Designing a minibinder for a Bacillales FecR protein domain-containing protein

Target sequence: MAKLSKSGAFHFTTSGTKALFVVPKGVDGTIAISNNSNKAFVLLLNGAITISVKPYTIARIGTLSGGFSTRVAIRTRGAVNGAFIFQQT

Starting binder: MYYKVYEDKKKGKIILRPSGKDKKDKNRYIRITITKDKKLYLYHKIKGKGVRLFADSEDQIENLLDYLLEIFKKNLSKKKYEEFKKIVEESLKQ

Predicted structure:
Amino acid sequence: MAKLSKSGAFHFTTSGTKALFVVPKGVDGTIAISNNSNKAFVLLLNGAITISVKPYTIARIGTLSGGFSTRVAIRTRGAVNGAFIFQQT
Amino acid sequence: MYYKVYEDKKKGKIILRPSGKDKKDKNRYIRITITKDKKLYLYHKIKGKGVRLFADSEDQIENLLDYLLEIFKKNLSKKKYEEFKKIVEESLKQ
């Protein structure tokens, strides 16, 4: 039985909430998000701001889905670049 | 948002419930569990939805604590913030 893994790069030029991926119901794992740009952005889980990702850093956090899927997004203020990795635990 | 902090030291739980002028708010709740091996688990209820986080490495713990401290700075008196900070710091020390 293969564990879920998702990854991707992102390049956003406008401000706002940008969807990245969805963690399915019942799937727990670790999110790593890199910020390869000179502006901070924040990580949103199901619409709640959870952590700030500072310029040129990698932020890591575990998430537990429970009985609901988890929509993973970032909220940007201007142009940002980066990547994400989700690995089921 | 005004929170009251409740603590169960034996189980390593810290619970924040709306209080004061926000006492009747049923949509927000924070529970933090700190295990003996220094992992953090968080449940943050927001408008009928939950965010569930865990941190089991130093950088994940730092990120989760930054999230919690921002909530406290925005929502609690200085006294309550310092009380919570002390509880968390004591729970993470050996």

Every structure and binding outcome described here is a computational prediction, not a measurement.

Step 1. Relative to the starting binder, would S19G/L42I/R52A be expected to raise or lower binding? Result: Lower it, most likely. Binder R52, in strand 5, packs against target L64 and shares a backbone hydrogen bond with it, while binder S19 and L42, in strands 2 and 4, have no steady target contact. The variant cannot be placed confidently on the target, and the three effects cannot be separated.

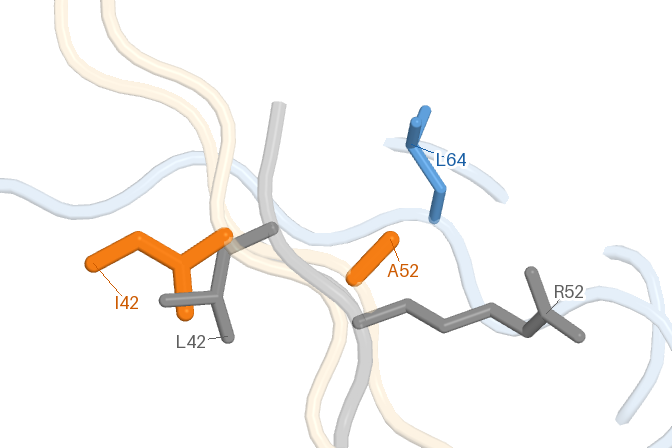
R52A and L42I are shown with target L64, with old side chains gray, new ones orange and target residues blue. Dashes in these pictures mark polar contacts in a single prediction; the text goes by what most predictions agree on, which may be fewer bonds.

Step 2. Is there any binding benefit from K47S/N63L? Result: Yes, a predicted benefit, and this becomes the current lead. In helix 1, binder N63 packs on target I51 and hydrogen bonds to the backbone of target R60. Leucine gives up that bond but packs on both target I51 and A59, plausibly a better match for these nonpolar neighbors. Binder V51 also gains contact with target N46. Binder loop position 47 has no steady contact before or after, though K47S may still contribute.

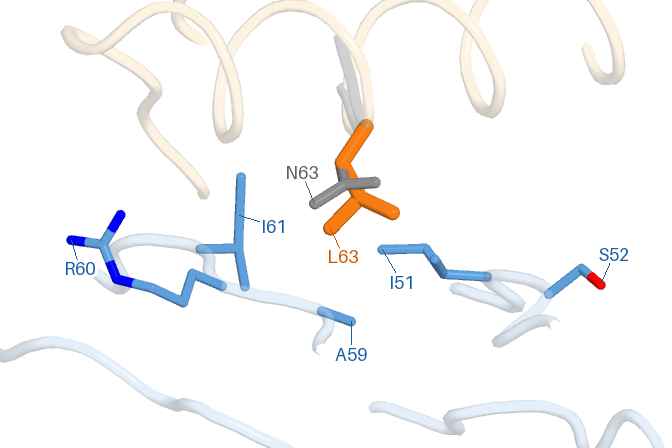
N63L is shown with target I51, A59 and R60.

Step 3. Is it correct to say that A55R/Y67V outperforms the current lead? Result: No, it is predicted to underperform badly. Binder A55, in strand 5, only grazes target I61, while binder Y67, in helix 1, lies against target I49, T50 and I51. No reliable complex emerges. A long, charged arginine may fit poorly beside the isoleucine, or valine may cover too little surface.

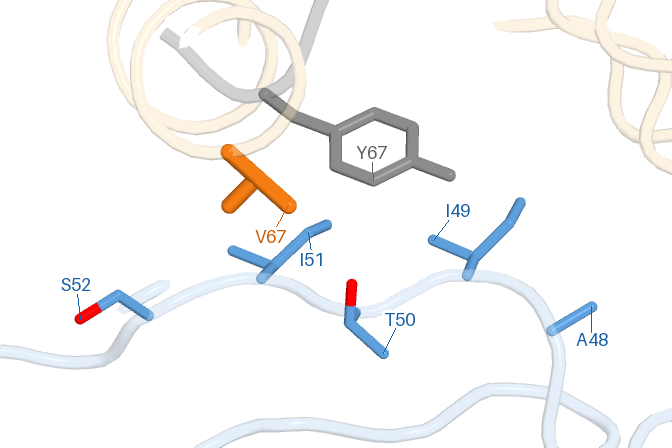
Y67V, overlaid on the lead's pose, is shown with target I49, T50 and I51.

Step 4. I need a binder at least as good as the current lead. Does R52L/L53I clear that bar? Result: No, its predicted binding falls far short. Binder R52 pairs with target L64, and binder L53 nestles against the hydrophobic target residues L45, I49 and I61. The variant's position is uncertain. Isoleucine branches closer to the backbone than leucine and may fit this patch less well, but R52L could equally be responsible.

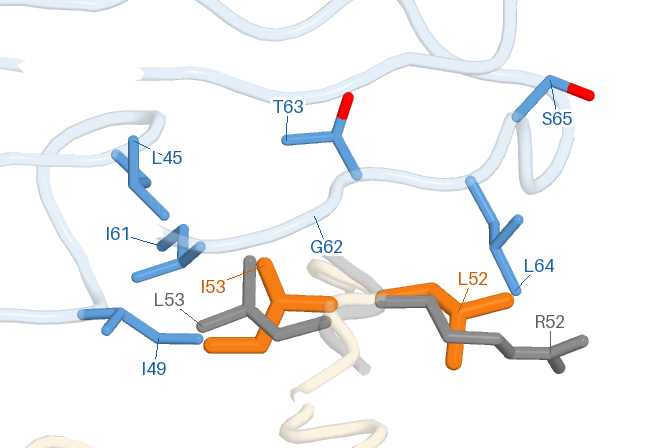
L53I and R52L are shown with target L45, I49, I61 and L64.

Step 5. What is the verdict on R52A: a help, a hindrance, or neither? Result: A predicted hindrance. Alanine keeps both the backbone hydrogen bond and the packing with target L64, so the contacts do not explain the loss. Arginine's long side chain may simply cover that leucine more fully.

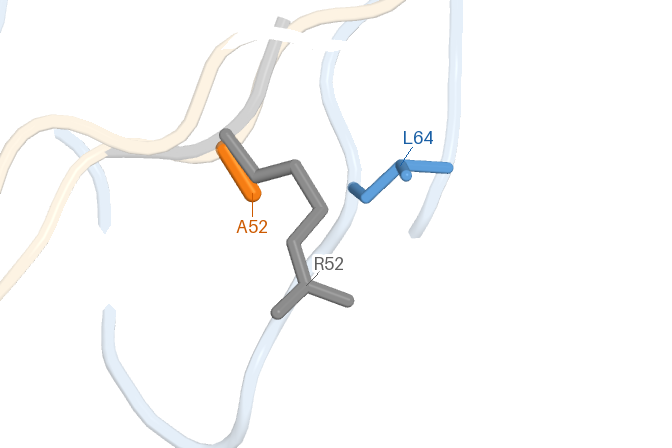
R52A is shown with target L64.

Step 6. Would L63A be expected to raise or lower binding relative to the current lead? Result: Lower it sharply, most likely. Binder L63 rests on target I51 and A59, and this replacement alone leaves no dependable binding pose. Alanine is also nonpolar, so the position appears to need enough length to reach the target.

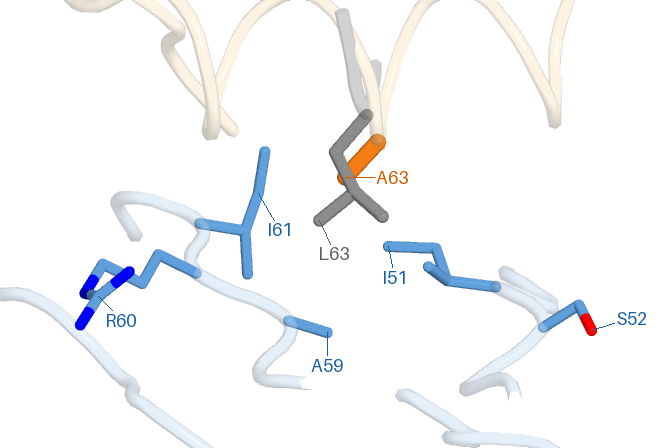
L63A is shown with target I51 and A59.

Step 7. Does R52L/E70L bring any binding benefit? Result: None. It is a large predicted liability. Binder R52 contacts target L64, whereas binder E70, in helix 1, has no steady partner. The variant fails to settle on the target. R52L also appears in step 4, which casts suspicion on it, but it is never tested alone.

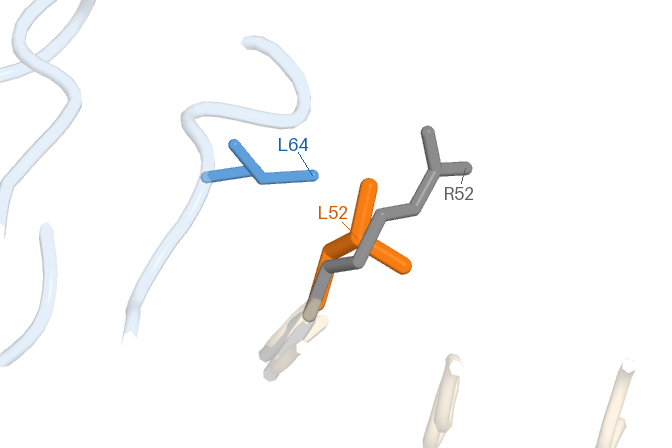
R52L is shown with target L64.

Step 8. Is it fair to say that G48A/L53F/F54T outperforms the current lead? Result: No, it is predicted to do far worse. Binder G48, in a loop, brushes target F68, and binder L53 sits on the hydrophobic patch. Binder F54 shares a backbone hydrogen bond with target G62 and packs on target G62 and L64. The new complex is too uncertain to interpret, though phenylalanine may crowd the patch and threonine may leave the glycine uncovered.

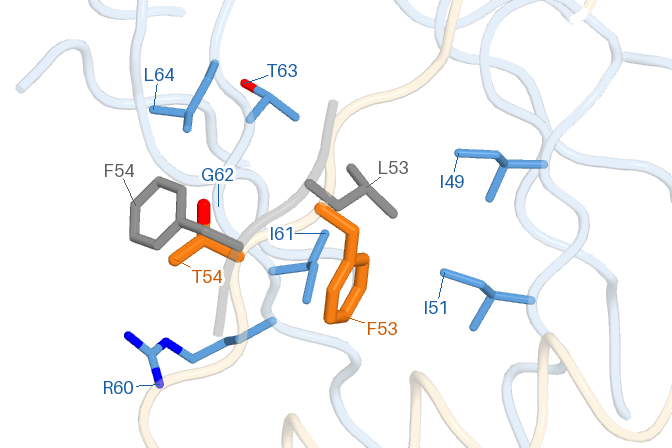
L53F and F54T, overlaid on the lead's pose, are shown with target I49, I61, G62 and L64.

Step 9. If I need to at least match the current lead, does K49H/L64F qualify? Result: No, it misses by a wide margin in the prediction. Binder K49, in strand 5, lies near the like-charged target R71, and binder L64, in helix 1, packs on target I61. Histidine might ease the repulsion, yet no trustworthy pose results. The phenylalanine ring may be too bulky, although neither replacement is isolated.

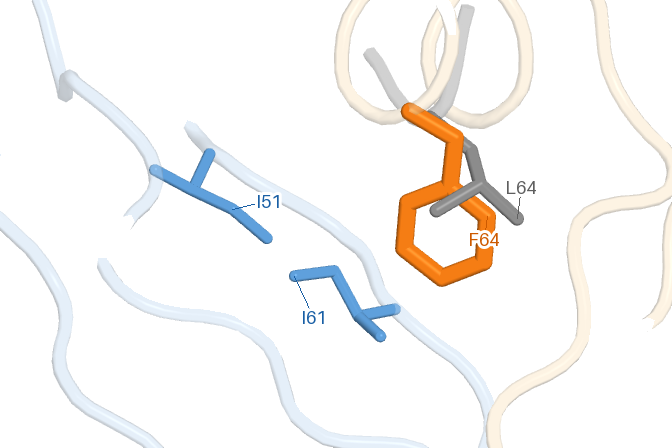
L64F is shown with target I51 and I61.

Step 10. Is Q60M/E62S/E70K a help, a hindrance, or neither? Result: A predicted help, and all three helix 1 replacements are carried forward. Binder M60 packs on target R60 and I61 as glutamine does, perhaps suiting the isoleucine and the arginine's hydrocarbon stem better. Binder positions 62 and 70 remain without steady contacts, while binder S57 gains a hydrogen bond to target R60. No single replacement can take the credit.

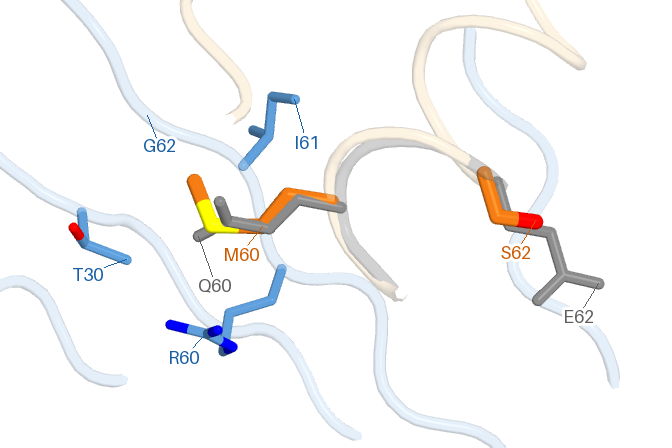
Q60M and E62S are shown with target R60 and I61.

Step 11. Should G50P raise or lower binding compared with the current lead? Result: Raise it, most likely, and the proline is kept. Binder position 50, in strand 5, retains its backbone hydrogen bond to target N46 and now also packs on target F68. Proline often sits well against aromatic rings, and it may also steady a backbone that glycine leaves flexible.

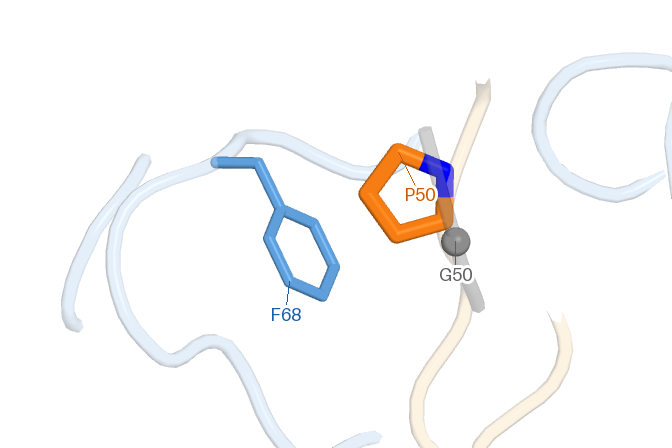
G50P is shown with target F68.

Step 12. Any binding benefit from F54Y/S57Y/M60Y? Result: None; the predicted cost is large. In the lead, binder F54 covers target G62, T63 and L64, binder S57 hydrogen bonds from its loop to target R60, and binder M60 packs on target R60 and I61. No clear docking arrangement remains. Three tyrosines, each larger than the residue replaced, may overcrowd this area.

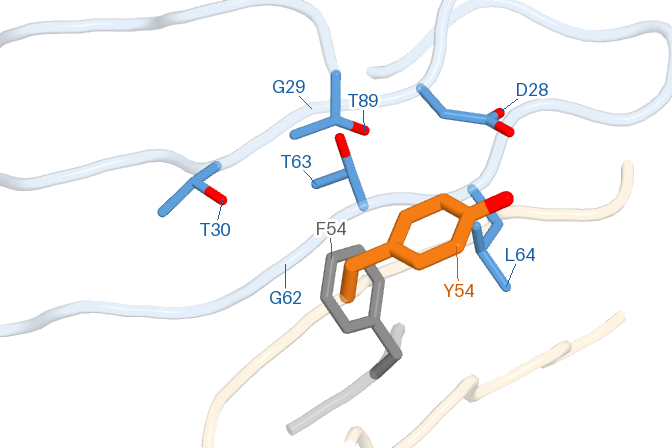
F54Y, overlaid on the lead's pose, is shown with target G62, T63 and L64.

Step 13. Is it correct that H44Y/F54I/M60R beats the current lead? Result: No, it is expected to bind much less well. Binder H44, in strand 4, touches target I49, binder F54 lies over target G62 to L64, and binder M60 meets target R60 and I61. The variant has no convincing pose. Possible causes include added bulk at 44, loss of the flat ring at 54, and a positive charge facing target R60.

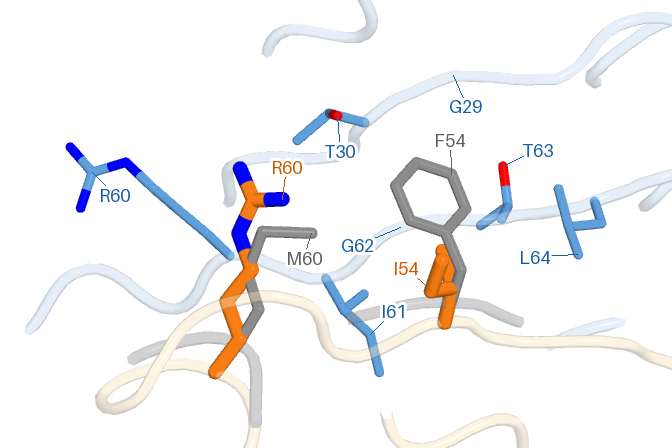
F54I and M60R are shown with target R60, I61, G62 and L64.

Step 14. Does Y29K/I46L meet the bar set by the current lead? Result: Yes, it surpasses it in the prediction and becomes the lead. Binder position 46, in strand 4, packs on target A48 with either side chain, and binder H44 now reaches that alanine too. Binder position 29, in strand 3, has no steady contact either way. Strand 4 may sit more snugly, though which replacement helps is unresolved.

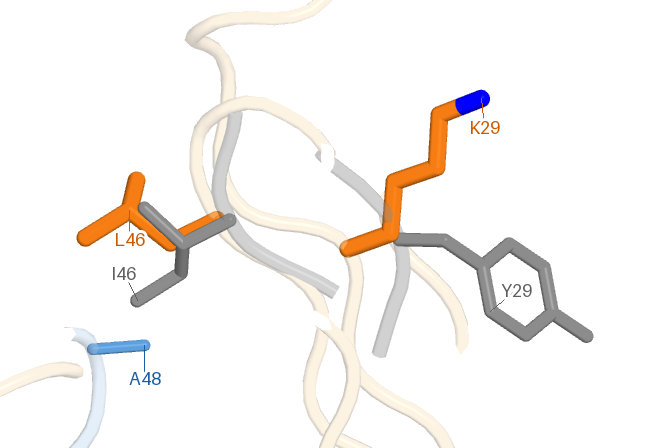
I46L and Y29K are shown with target A48.

Step 15. What is the verdict on L64Q: help, hindrance, or neither? Result: A severe predicted hindrance. Binder L64 packs on target I61, and with glutamine the binder can no longer be placed reliably. The two side chains are broadly similar in size, which suggests that a polar amide is unwelcome at this hydrophobic spot.

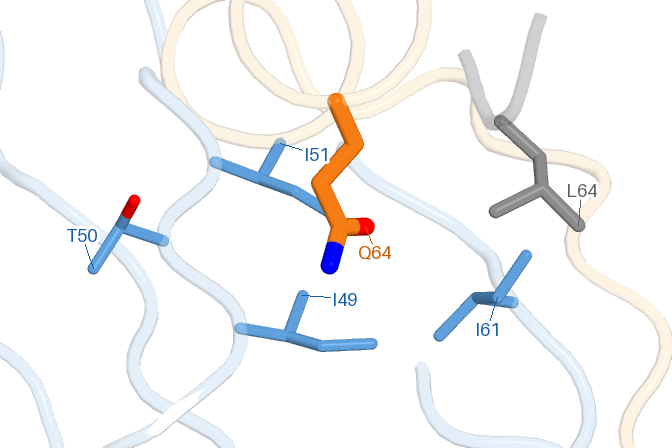
L64Q, overlaid on the lead's pose, is shown with target I51 and I61.

Step 16. Would K93S be expected to raise or lower binding? Result: Neither; it would likely leave binding unchanged, and the lead stays. This loop position near the binder's C-terminus makes no steady target contact as lysine or serine, which probably explains the indifference.

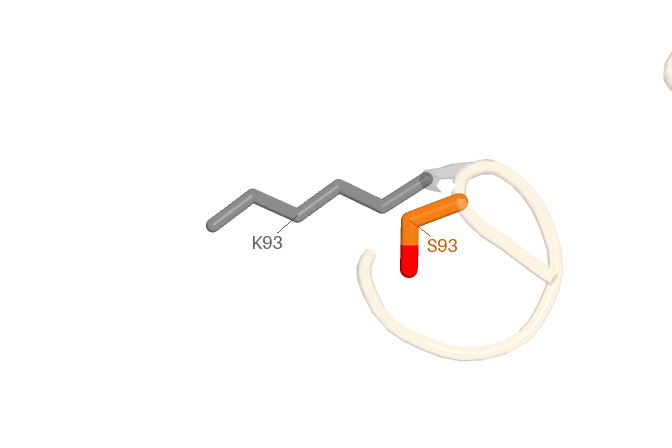
K93S is shown with no target residue close enough to draw.

Step 17. Is there a binding benefit from L53M/L64G? Result: None. It is a major predicted liability. Binder L53 packs on target L45, I49, I61 and T63, and binder L64 also meets target I61. The variant's placement is unresolved. Glycine removes a hydrophobic side chain and tends to weaken helices, so the loss may say little about methionine at 53.

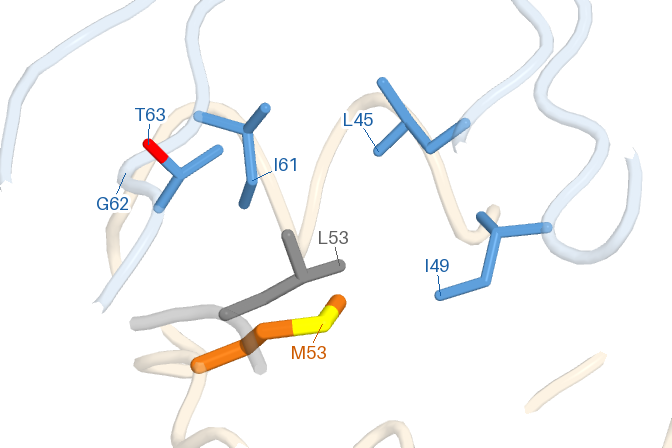
L53M, overlaid on the lead's pose, is shown with target L45, I49, I61 and T63.

Step 18. Is it correct to say that Y67V outperforms the current lead? Result: No, predicted performance is on par, and tyrosine stays. Valine still packs on target I49 and I51 but loses target T50, and binder L53 loses contact with target I49. A smaller nonpolar residue apparently suffices here. That points toward A55R as the problem in step 3, although the lead has changed since then.

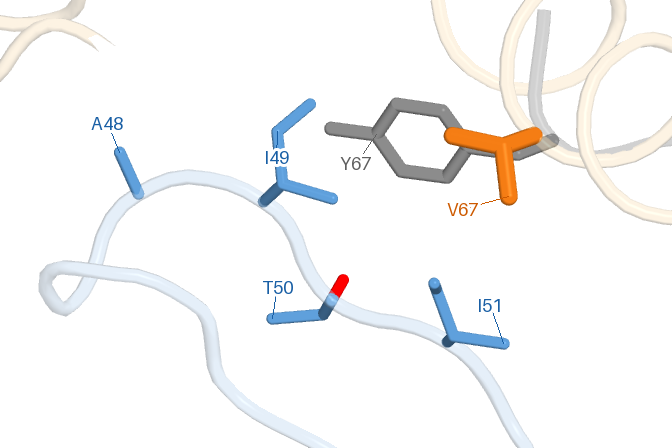
Y67V is shown with target I49, T50 and I51.

Step 19. I need at least the current lead's binding. Does L53R/L63F deliver it? Result: No, it is predicted to fall far short. Binder L53 occupies the patch around target L45, I49 and I61, and binder L63 packs on target I51 and A59. The variant yields no credible complex. Arginine would put a charge among hydrophobic residues, and phenylalanine may be oversized; either could explain the loss.

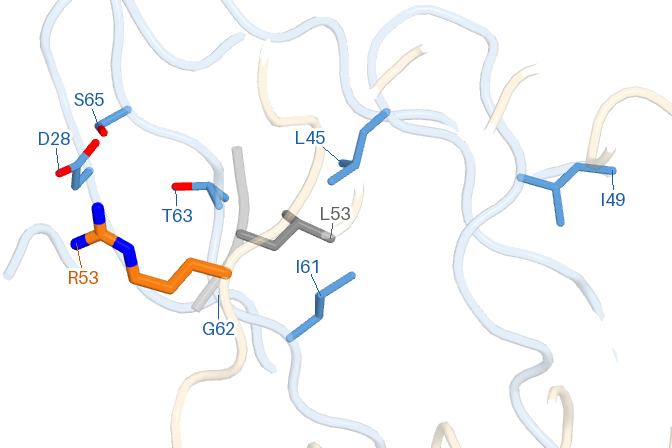
L53R is shown with target L45, I49, I61 and T63.

The best design overall comes from step 14 and carries Y29K/I46L/K47S/G50P/Q60M/E62S/N63L/E70K. It is predicted to bind far better than the starting binder, with a confidently modelled interface.

Final binder: MYYKVYEDKKKGKIILRPSGKDKKDKNRKIRITITKDKKLYLYHKLSGKPVRLFADSEDMISLLLDYLLKIFKKNLSKKKYEEFKKIVEESLKQ

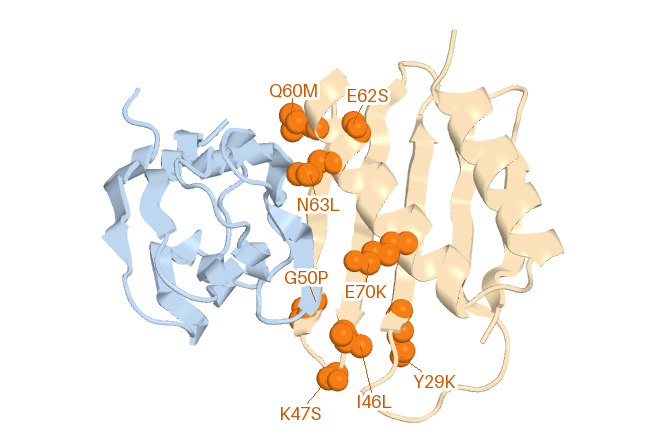
The final complex is shown with the target pale blue, the binder pale orange and the side chains that differ from the start as orange spheres.

What does this target want from a binder? The predictions favor a strand that pairs with the target's backbone, beside a helix that covers its hydrophobic surface. In the strand, binder R52 and F54 hydrogen bond to target L64 and G62, binder V51 and L53 cover target L45 and I49, and proline at binder 50 meets target F68. Arginine is preferred to alanine at 52. Leucine at 53 and phenylalanine at 54 are the safest choices, although their alternatives appear only in combinations.

In the helix, the predictions favor leucines at binder 63 and 64, against target I51, A59 and I61, while binder 67 accepts tyrosine or valine. Binder M60 packs on target R60 and I61, with binder S57 adding a hydrogen bond and binder D59 a salt bridge to that arginine. From strand 4, binder Y41 rests on target L64, and binder H44 and L46 on target A48.

The clearest things to avoid, on these predictions, are shortening binder 52 or 63 to alanine and placing a polar glutamine at binder 64. Extra bulk or positive charge in the center of the interface also looks risky, though that evidence comes only from combined replacements.